A phenylalanine on the target's first helix lay at the centre of the site, with side chains from a nanobody's loops and framework gathered around its ring. The target was a MIP18 family-like domain-containing protein from Bacteroidota. All structures and binding outcomes described here were computed, with no experimental measurements behind them.

Target sequence: MNTIFDLAQRITKVEHPYIKNSLTNLGIVTDIDLEDDLVQLEFVWPFPNIPIREELIASIENVVNDLGFKLSFTERIMTPQEKNEFLVLEKSGWKGKPKA

Starting nanobody: DVQLVESGGGLVQPGGSLRLSCAASGRPISDLTMGWFRQAPGKAREFVVAISPSGSTDDAVSLEGRFTISRDNAKNTVYLQINSLRPEDTAVYYCASAVRRSRSIGLGLVLEVYWGQGTLVTVSS

In silico complex, binder last:
Amino acid sequence: MNTIFDLAQRITKVEHPYIKNSLTNLGIVTDIDLEDDLVQLEFVWPFPNIPIREELIASIENVVNDLGFKLSFTERIMTPQEKNEFLVLEKSGWKGKPKA
Amino acid sequence: DVQLVESGGGLVQPGGSLRLSCAASGRPISDLTMGWFRQAPGKAREFVVAISPSGSTDDAVSLEGRFTISRDNAKNTVYLQINSLRPEDTAVYYCASAVRRSRSIGLGLVLEVYWGQGTLVTVSS
Repeated sequence: MNTIFDLAQRITKVEHPYIKNSLTNLGIVTDIDLEDDLVQLEFVWPFPNIPIREELIASIENVVNDLGFKLSFTERIMTPQEKNEFLVLEKSGWKGKPKA
Repeated sequence: DVQLVESGGGLVQPGGSLRLSCAASGRPISDLTMGWFRQAPGKAREFVVAISPSGSTDDAVSLEGRFTISRDNAKNTVYLQINSLRPEDTAVYYCASAVRRSRSIGLGLVLEVYWGQGTLVTVSS
């Protein structure tokens, strides 16, 4: 059975497909907790209707499932303050045009 | 946010026992998952054992129960009891804590792992 240390190590390495930074550093994935075999976390989106929402959720779910855990999550939209911080990180880490 | 200081390492003979200590500061260990890891020369750091806030323990199956974690919440200290020591147990032993802490502004809680400096255990005749 993997532990919260394995979860922390793996989940912090999940990188955004278009931004050179992790989903946790970007503030998109937060409030991570593990109780028994259930991971609970929150996705925080910089704007509504994120085109790659399902891809981002899947990248986290894959790590959680690989460790033998189940995923439960909530979602919300970033506050203006959170969005300002995200935009600074996005600009500094932008990888270029998305691959269609 | 959490500082961890290991002690109790040293030279021991095969078949012996040793107890390592990890003094924590900054947060009560009763609120944290605490763990022990080890790193032998030239190898990756590996998990040994952990204790949850509830007191439940989980150890690496490959170590066959020779490693027992315990804690003293009043002293904010975690212990590792190592029994039936073998030469392959030679490693630097690290205490770790999993902490949920605030980011700077507005991004909620992050999950981070804090590490001690390590204490060397050498098993040799």

That ring, the target's Phe5, touched binder residues Thr33, Phe37, Ala96, Ala98 and Val113. The long CDR3 also reached the target's Thr30 to Asp33 stretch, and its Gln81 and Glu82. Each trial altered the incumbent, the best design up to that point.

Trial 1 evaluated D58T in CDR2 with A98Y, R103H and I105K in CDR3. This binder was predicted to bind far more weakly than the start. Ala98 had rested on the target's Phe5, Arg103 had hydrogen-bonded to its Thr24 backbone, and Ile105 had touched its Gln81, while Asp58 only grazed its N-terminus. A tyrosine may have crowded Phe5, but the variant could not be placed reliably and no single change could be blamed.

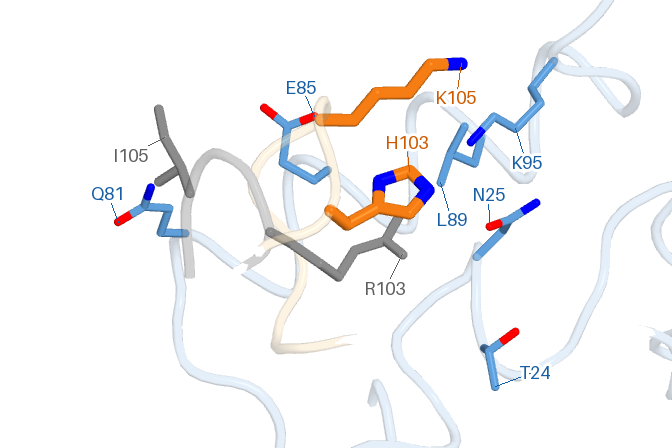
R103H and I105K near target Thr24, Gln81 and Glu85, with old side chains gray, new ones orange and target residues blue. In every panel, a dashed line is a polar contact in that particular model; some don't hold up in repeat predictions, and the text doesn't count them.

In trial 2, incorporating S102R, S104Y and L109N into CDR3 boosted predicted affinity, and all three were kept. Positions 102 and 104 made no lasting contact before or after. Asn109 retained the leucine's backbone hydrogen bonds to target Thr30 and Asp31, though not its packing on Asp31. A polar side chain may have suited that acidic spot better, but binder Arg103 also gained a salt bridge to target Glu82, so the cause stayed open.

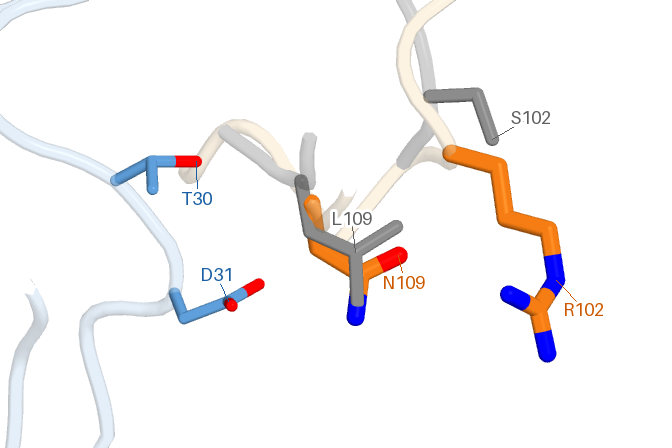
L109N and S102R, with target Thr30 and Asp31.

In trial 3, T33Q in CDR1 lowered computed binding and was dropped. The threonine had touched target Phe5, and the longer glutamine reached Ile4 as well. However, binder Val113 lost its hold on Phe5, which may have outweighed the addition.

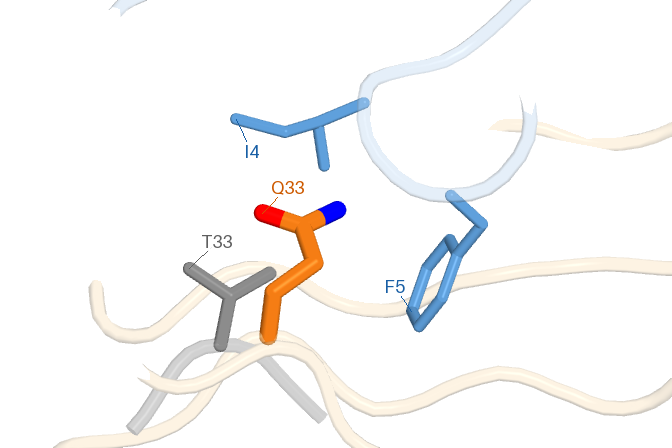
T33Q beside target Ile4 and Phe5.

The S97M, I105F, N109Q and L111F variant of trial 4 was expected to lose much of the incumbent's affinity, and had no dependable binding geometry. Every change enlarged a CDR3 side chain. Leu111 had fitted among target Ile4, Ala8 and Ile32, where a rigid ring may have lacked room, although the other changes could also have contributed.

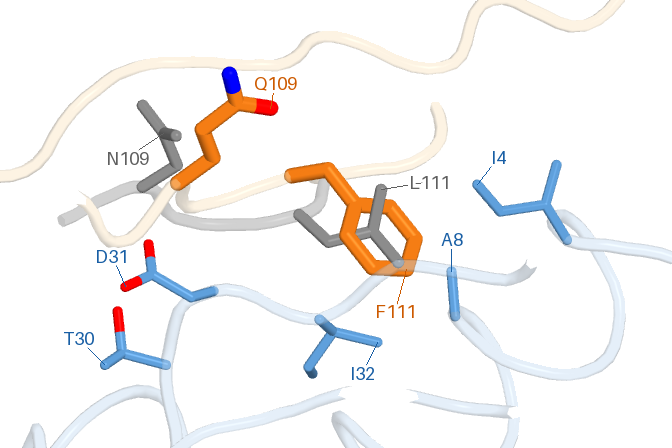
L111F and N109Q laid onto the earlier pose, with target Ile4, Ala8, Asp31 and Ile32.

In trial 5, the R103S variant's affinity was estimated to be lower than the incumbent's. This CDR3 arginine had paired with target Glu82, despite lying near the like charge of target Arg76. Serine merely brushed target Thr30, apparently giving up the salt bridge without enough in return.

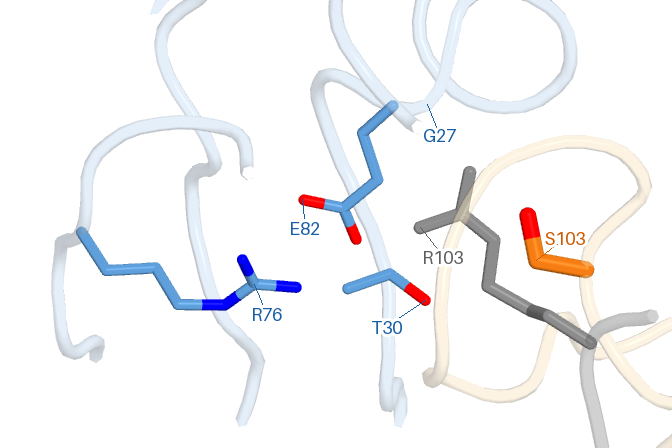
R103S with target Thr30, Arg76 and Glu82.

Against the incumbent, the L32N, T33Q, S52K and I105V variant of trial 6 won on predicted affinity and took its place. Positions 32 in CDR1 and 52 in CDR2 had no stable contacts, Gln33 again reached target Ile4 and Phe5, and Val105 kept the isoleucine's contacts with target Gln81 and Glu85. Elsewhere, binder Ala50 met target Phe5 and binder Asn109 gained a hydrogen bond to target Asp31. Thus a change that had lost alone was carried forward in company, without evidence that it helped.

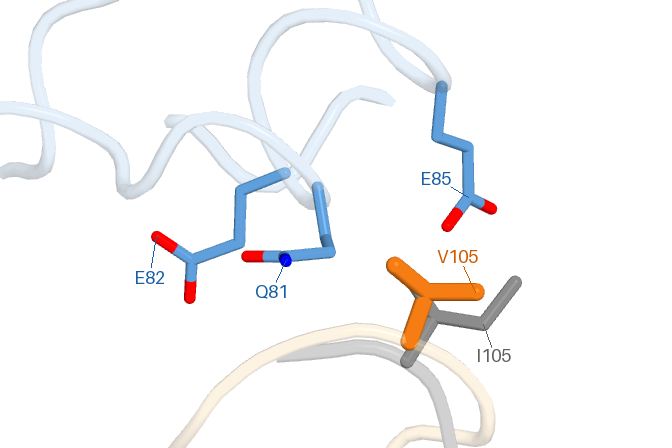
I105V beside target Gln81, Glu82 and Glu85.

In trial 7, R103G raised modelled binding and was kept. Glycine surrendered the salt bridge to target Glu82 and removed the charge near target Arg76. Its CDR3 neighbours gained contacts: Arg101 hydrogen-bonded to target Asn25, Tyr104 lay against the same residue, and Val105 reached target Leu26. Since serine had lost here, charge removal alone was an unlikely explanation. Glycine's backbone freedom may have let the loop settle, though the surrounding sequence had also changed.

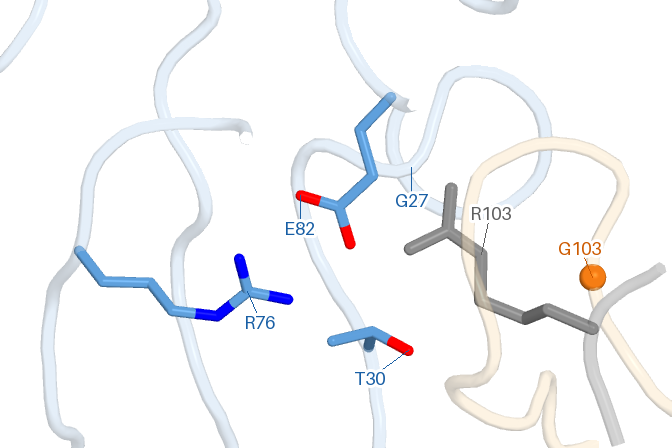
R103G with target Gly27, Thr30, Arg76 and Glu82.

Trial 8 evaluated E112L in CDR3. This binder was predicted to bind about as strongly as the incumbent, which stayed. Both side chains only skimmed target Ala8 and Thr12, so the leucine probably buried little surface. Binder Arg101 lost its bond to target Asn25 at no evident cost.

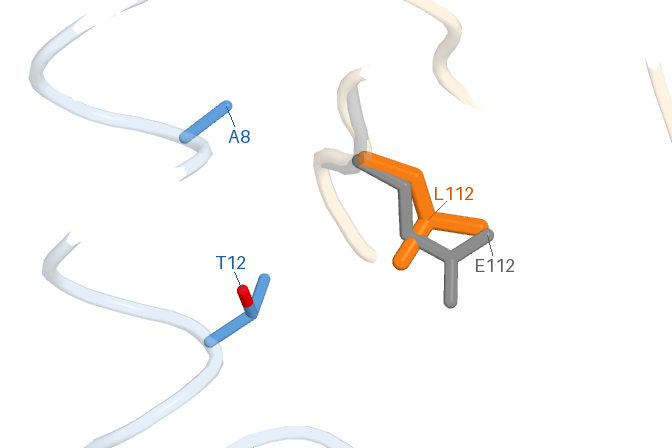
E112L near target Ala8 and Thr12.

In trial 9, incorporating A50M in CDR2 did not appreciably alter computed affinity, and alanine was retained. Methionine touched target Phe5 as alanine had, while binder Gln33 lost contact with the ring. The extra bulk seemed to redistribute packing without improving it.

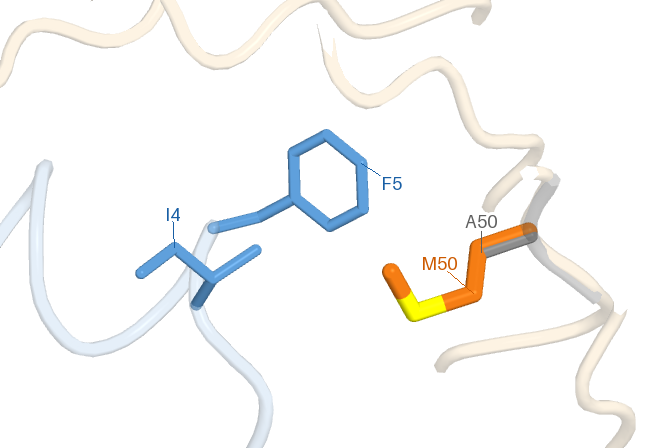
A50M beside target Ile4 and Phe5.

In trial 10, Y104R in CDR3 lowered predicted binding. Arginine kept the tyrosine's contact with target Asn25 and also reached Leu89, but binder Arg101 lost its hydrogen bond to Asn25. That bond had disappeared harmlessly in trial 8, so the contacts did not fully explain the decline.

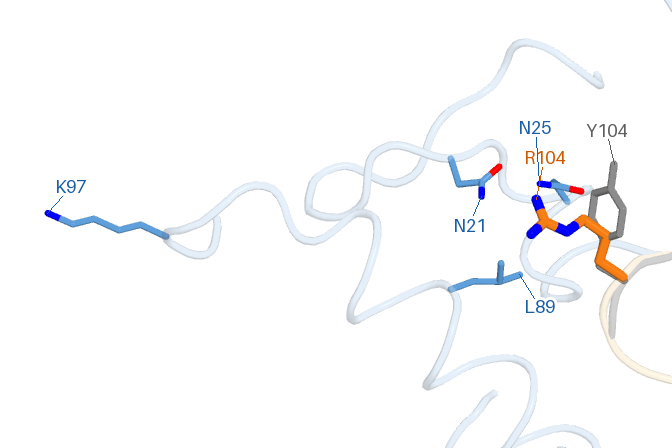
Y104R with target Asn21, Asn25, Leu89 and Lys97.

The G35P, R100S, Y104T and L111Y variant of trial 11 was expected to lose affinity heavily, and no trustworthy complex emerged. Arg100 had formed a salt bridge with target Asp33 and a hydrogen bond to the Ile32 backbone, which a short, neutral serine could hardly replace. The variant also put proline near target Phe5, removed the ring lying on target Asn25, and brought a larger, more polar residue to Leu111's hydrophobic patch. Any of these could have mattered.

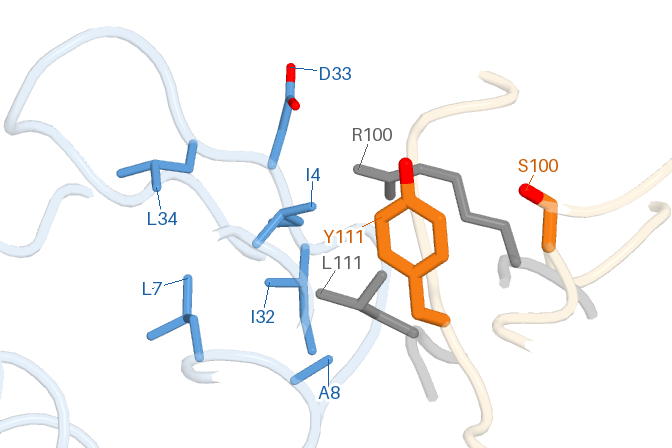
L111Y and R100S with target Ile4, Ala8, Ile32 and Asp33.

In trial 12, the affinity of the R101T, Y104S and V105G variant was estimated to be far below the incumbent's. Positions 101 and 104 both let go of target Asn25. Val105 had nestled among target Leu26, Gly27, Met78, Glu82, Glu85 and Phe86, whereas glycine scarcely reached Glu85. Binder Leu107 took over part of that surface, apparently too little to offset three shortened side chains.

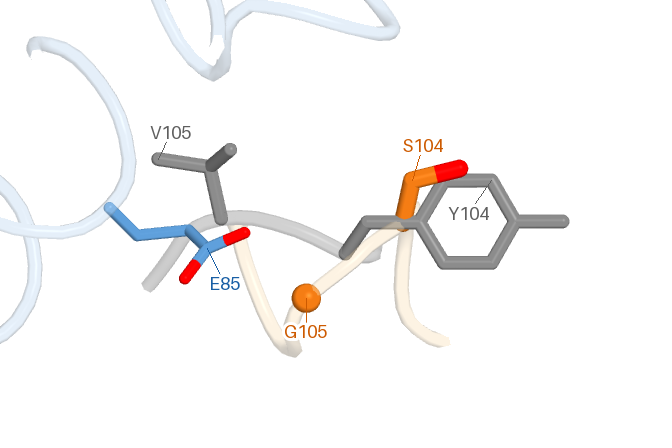
V105G and Y104S near target Glu85, with the old binder laid onto the new pose.

Against the incumbent, the G35E, S97K, R100A and G106P variant of trial 13 lost by a wide margin on predicted affinity, and its placement was uncertain. Positions 35 and 97 bordered target Phe5, probably a poor setting for charges. Alanine could not keep Arg100's salt bridge, and proline lacked the amide hydrogen that Gly106 may have used in its backbone bond to target Glu85.

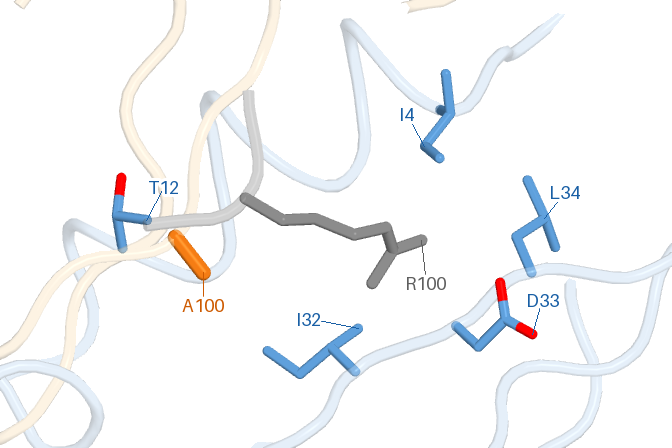
R100A laid onto the earlier pose, with target Ile32, Asp33 and Leu34.

Trial 14 evaluated Q33T, V105L, L111P and V113P. This binder was modelled as binding far more weakly than the incumbent. Thr33 and Pro111 kept their predecessors' contacts, but Pro113 lost target Phe5, and Leu105 held only target Glu82 and Glu85. Hydrogen bonds from binder Gly106 and Asn109 also vanished, suggesting that the prolines, the longer leucine or both had distorted CDR3.

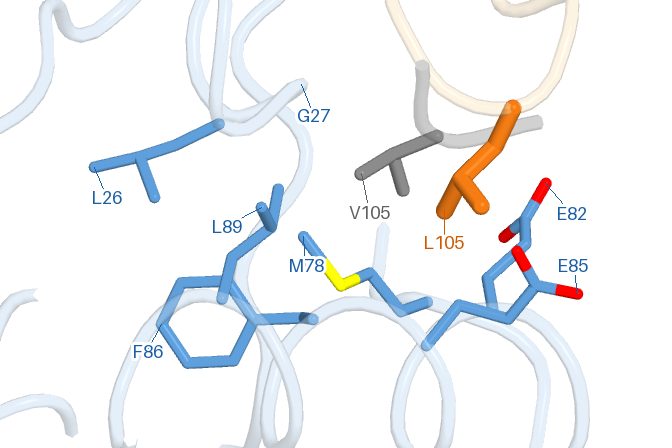
V105L with target Leu26, Met78, Glu82, Glu85 and Phe86.

In trial 15, G35L at the end of CDR1 sharply lowered predicted binding, leaving no credible bound arrangement. The glycine had made only glancing contact with target Phe5. This isolated change suggested that its value lay in leaving room, either for the ring or for the binder residues around it.

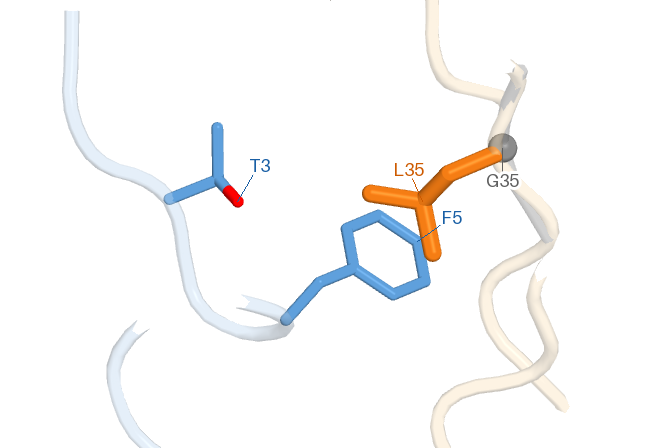
G35L laid onto the earlier pose, with target Thr3 and Phe5.

The G108S variant of trial 16 was expected to gain affinity, and became the incumbent. This CDR3 position stayed at the fringe, grazing target Thr30 and Asp31 before, and Gly27 and Thr30 afterwards. Next door, binder Asn109 traded bonds from its own backbone to target Asp31 for a side-chain bond to that residue's backbone. The benefit may therefore have been indirect.

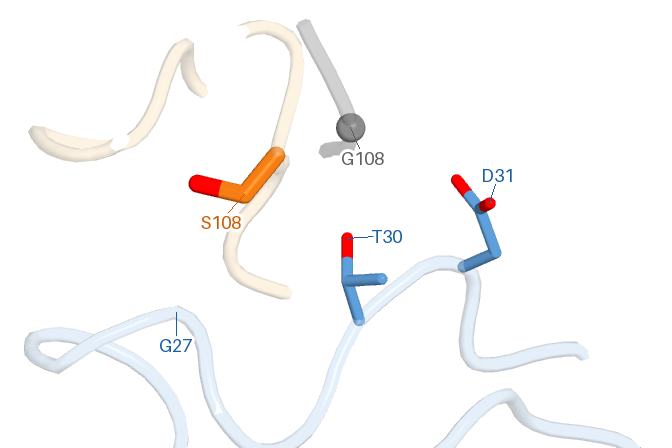
G108S near target Gly27, Thr30 and Asp31.

In trial 17, the Q33T variant's affinity was estimated to be close to the incumbent's, and glutamine stayed. Both residues lay against target Ile4 and Phe5. Threonine had been favored in trial 3, so the preference here seemed to depend on the rest of the binder.

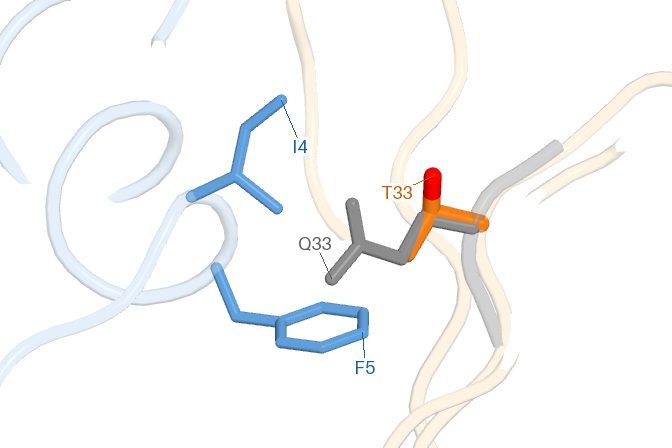
Q33T beside target Ile4 and Phe5.

Against the incumbent, the N109T variant of trial 18 roughly tied on predicted affinity and was not adopted. Threonine kept the backbone hydrogen bond to target Thr30 but lost the asparagine's bonds to Asp31. Those may have added little net strength, as is common where water competes for polar groups.

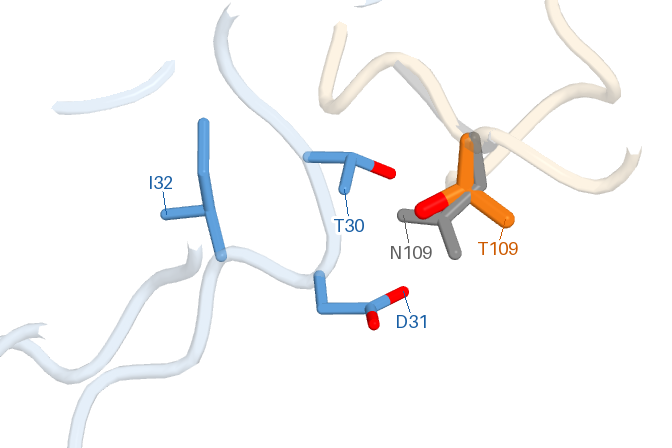
N109T with target Thr30, Asp31 and Ile32.

The best design overall came from trial 16 and was predicted to bind far better than the start. It carried L32N, T33Q, S52K, S102R, R103G, S104Y, I105V, G108S and L109N.

Final nanobody: DVQLVESGGGLVQPGGSLRLSCAASGRPISDNQMGWFRQAPGKAREFVVAIKPSGSTDDAVSLEGRFTISRDNAKNTVYLQINSLRPEDTAVYYCASAVRRRGYVGLSNVLEVYWGQGTLVTVSS

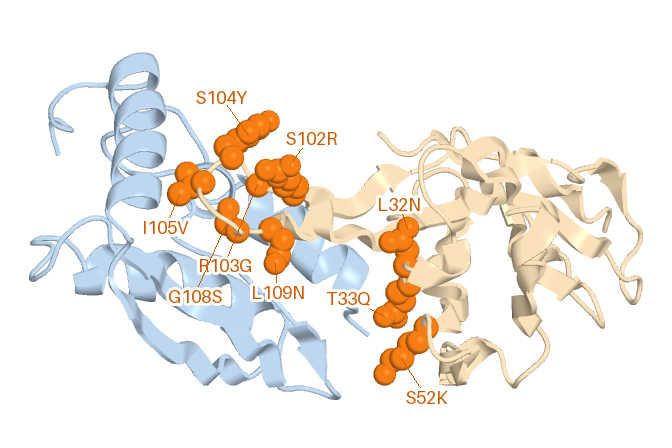
The final complex, with the target pale blue, the binder pale orange and side chains that differ from the start as orange spheres.

Taken together, the predictions favored a binder that enclosed the target's Phe5 with aromatic Phe37, small Ala96 and Ala98, and aliphatic Val113, while Gly35 left space. Binder position 33 accepted threonine or glutamine, depending on context, and position 50 alanine or methionine. Along CDR3, the favored design set Leu111 against target Ile4, Ala8 and Ile32, Arg100 against target Asp33, and compact Val105 against target Leu26 and Met78, although none of these three was changed alone. Single changes supported glycine at 103, tyrosine over arginine at 104 and serine at 108, with asparagine or threonine at 109 holding a backbone bond to target Thr30. The predictions most clearly disfavored bulk at binder position 35, along with combinations that enlarged several CDR3 contact residues, stripped their side chains or introduced prolines among them.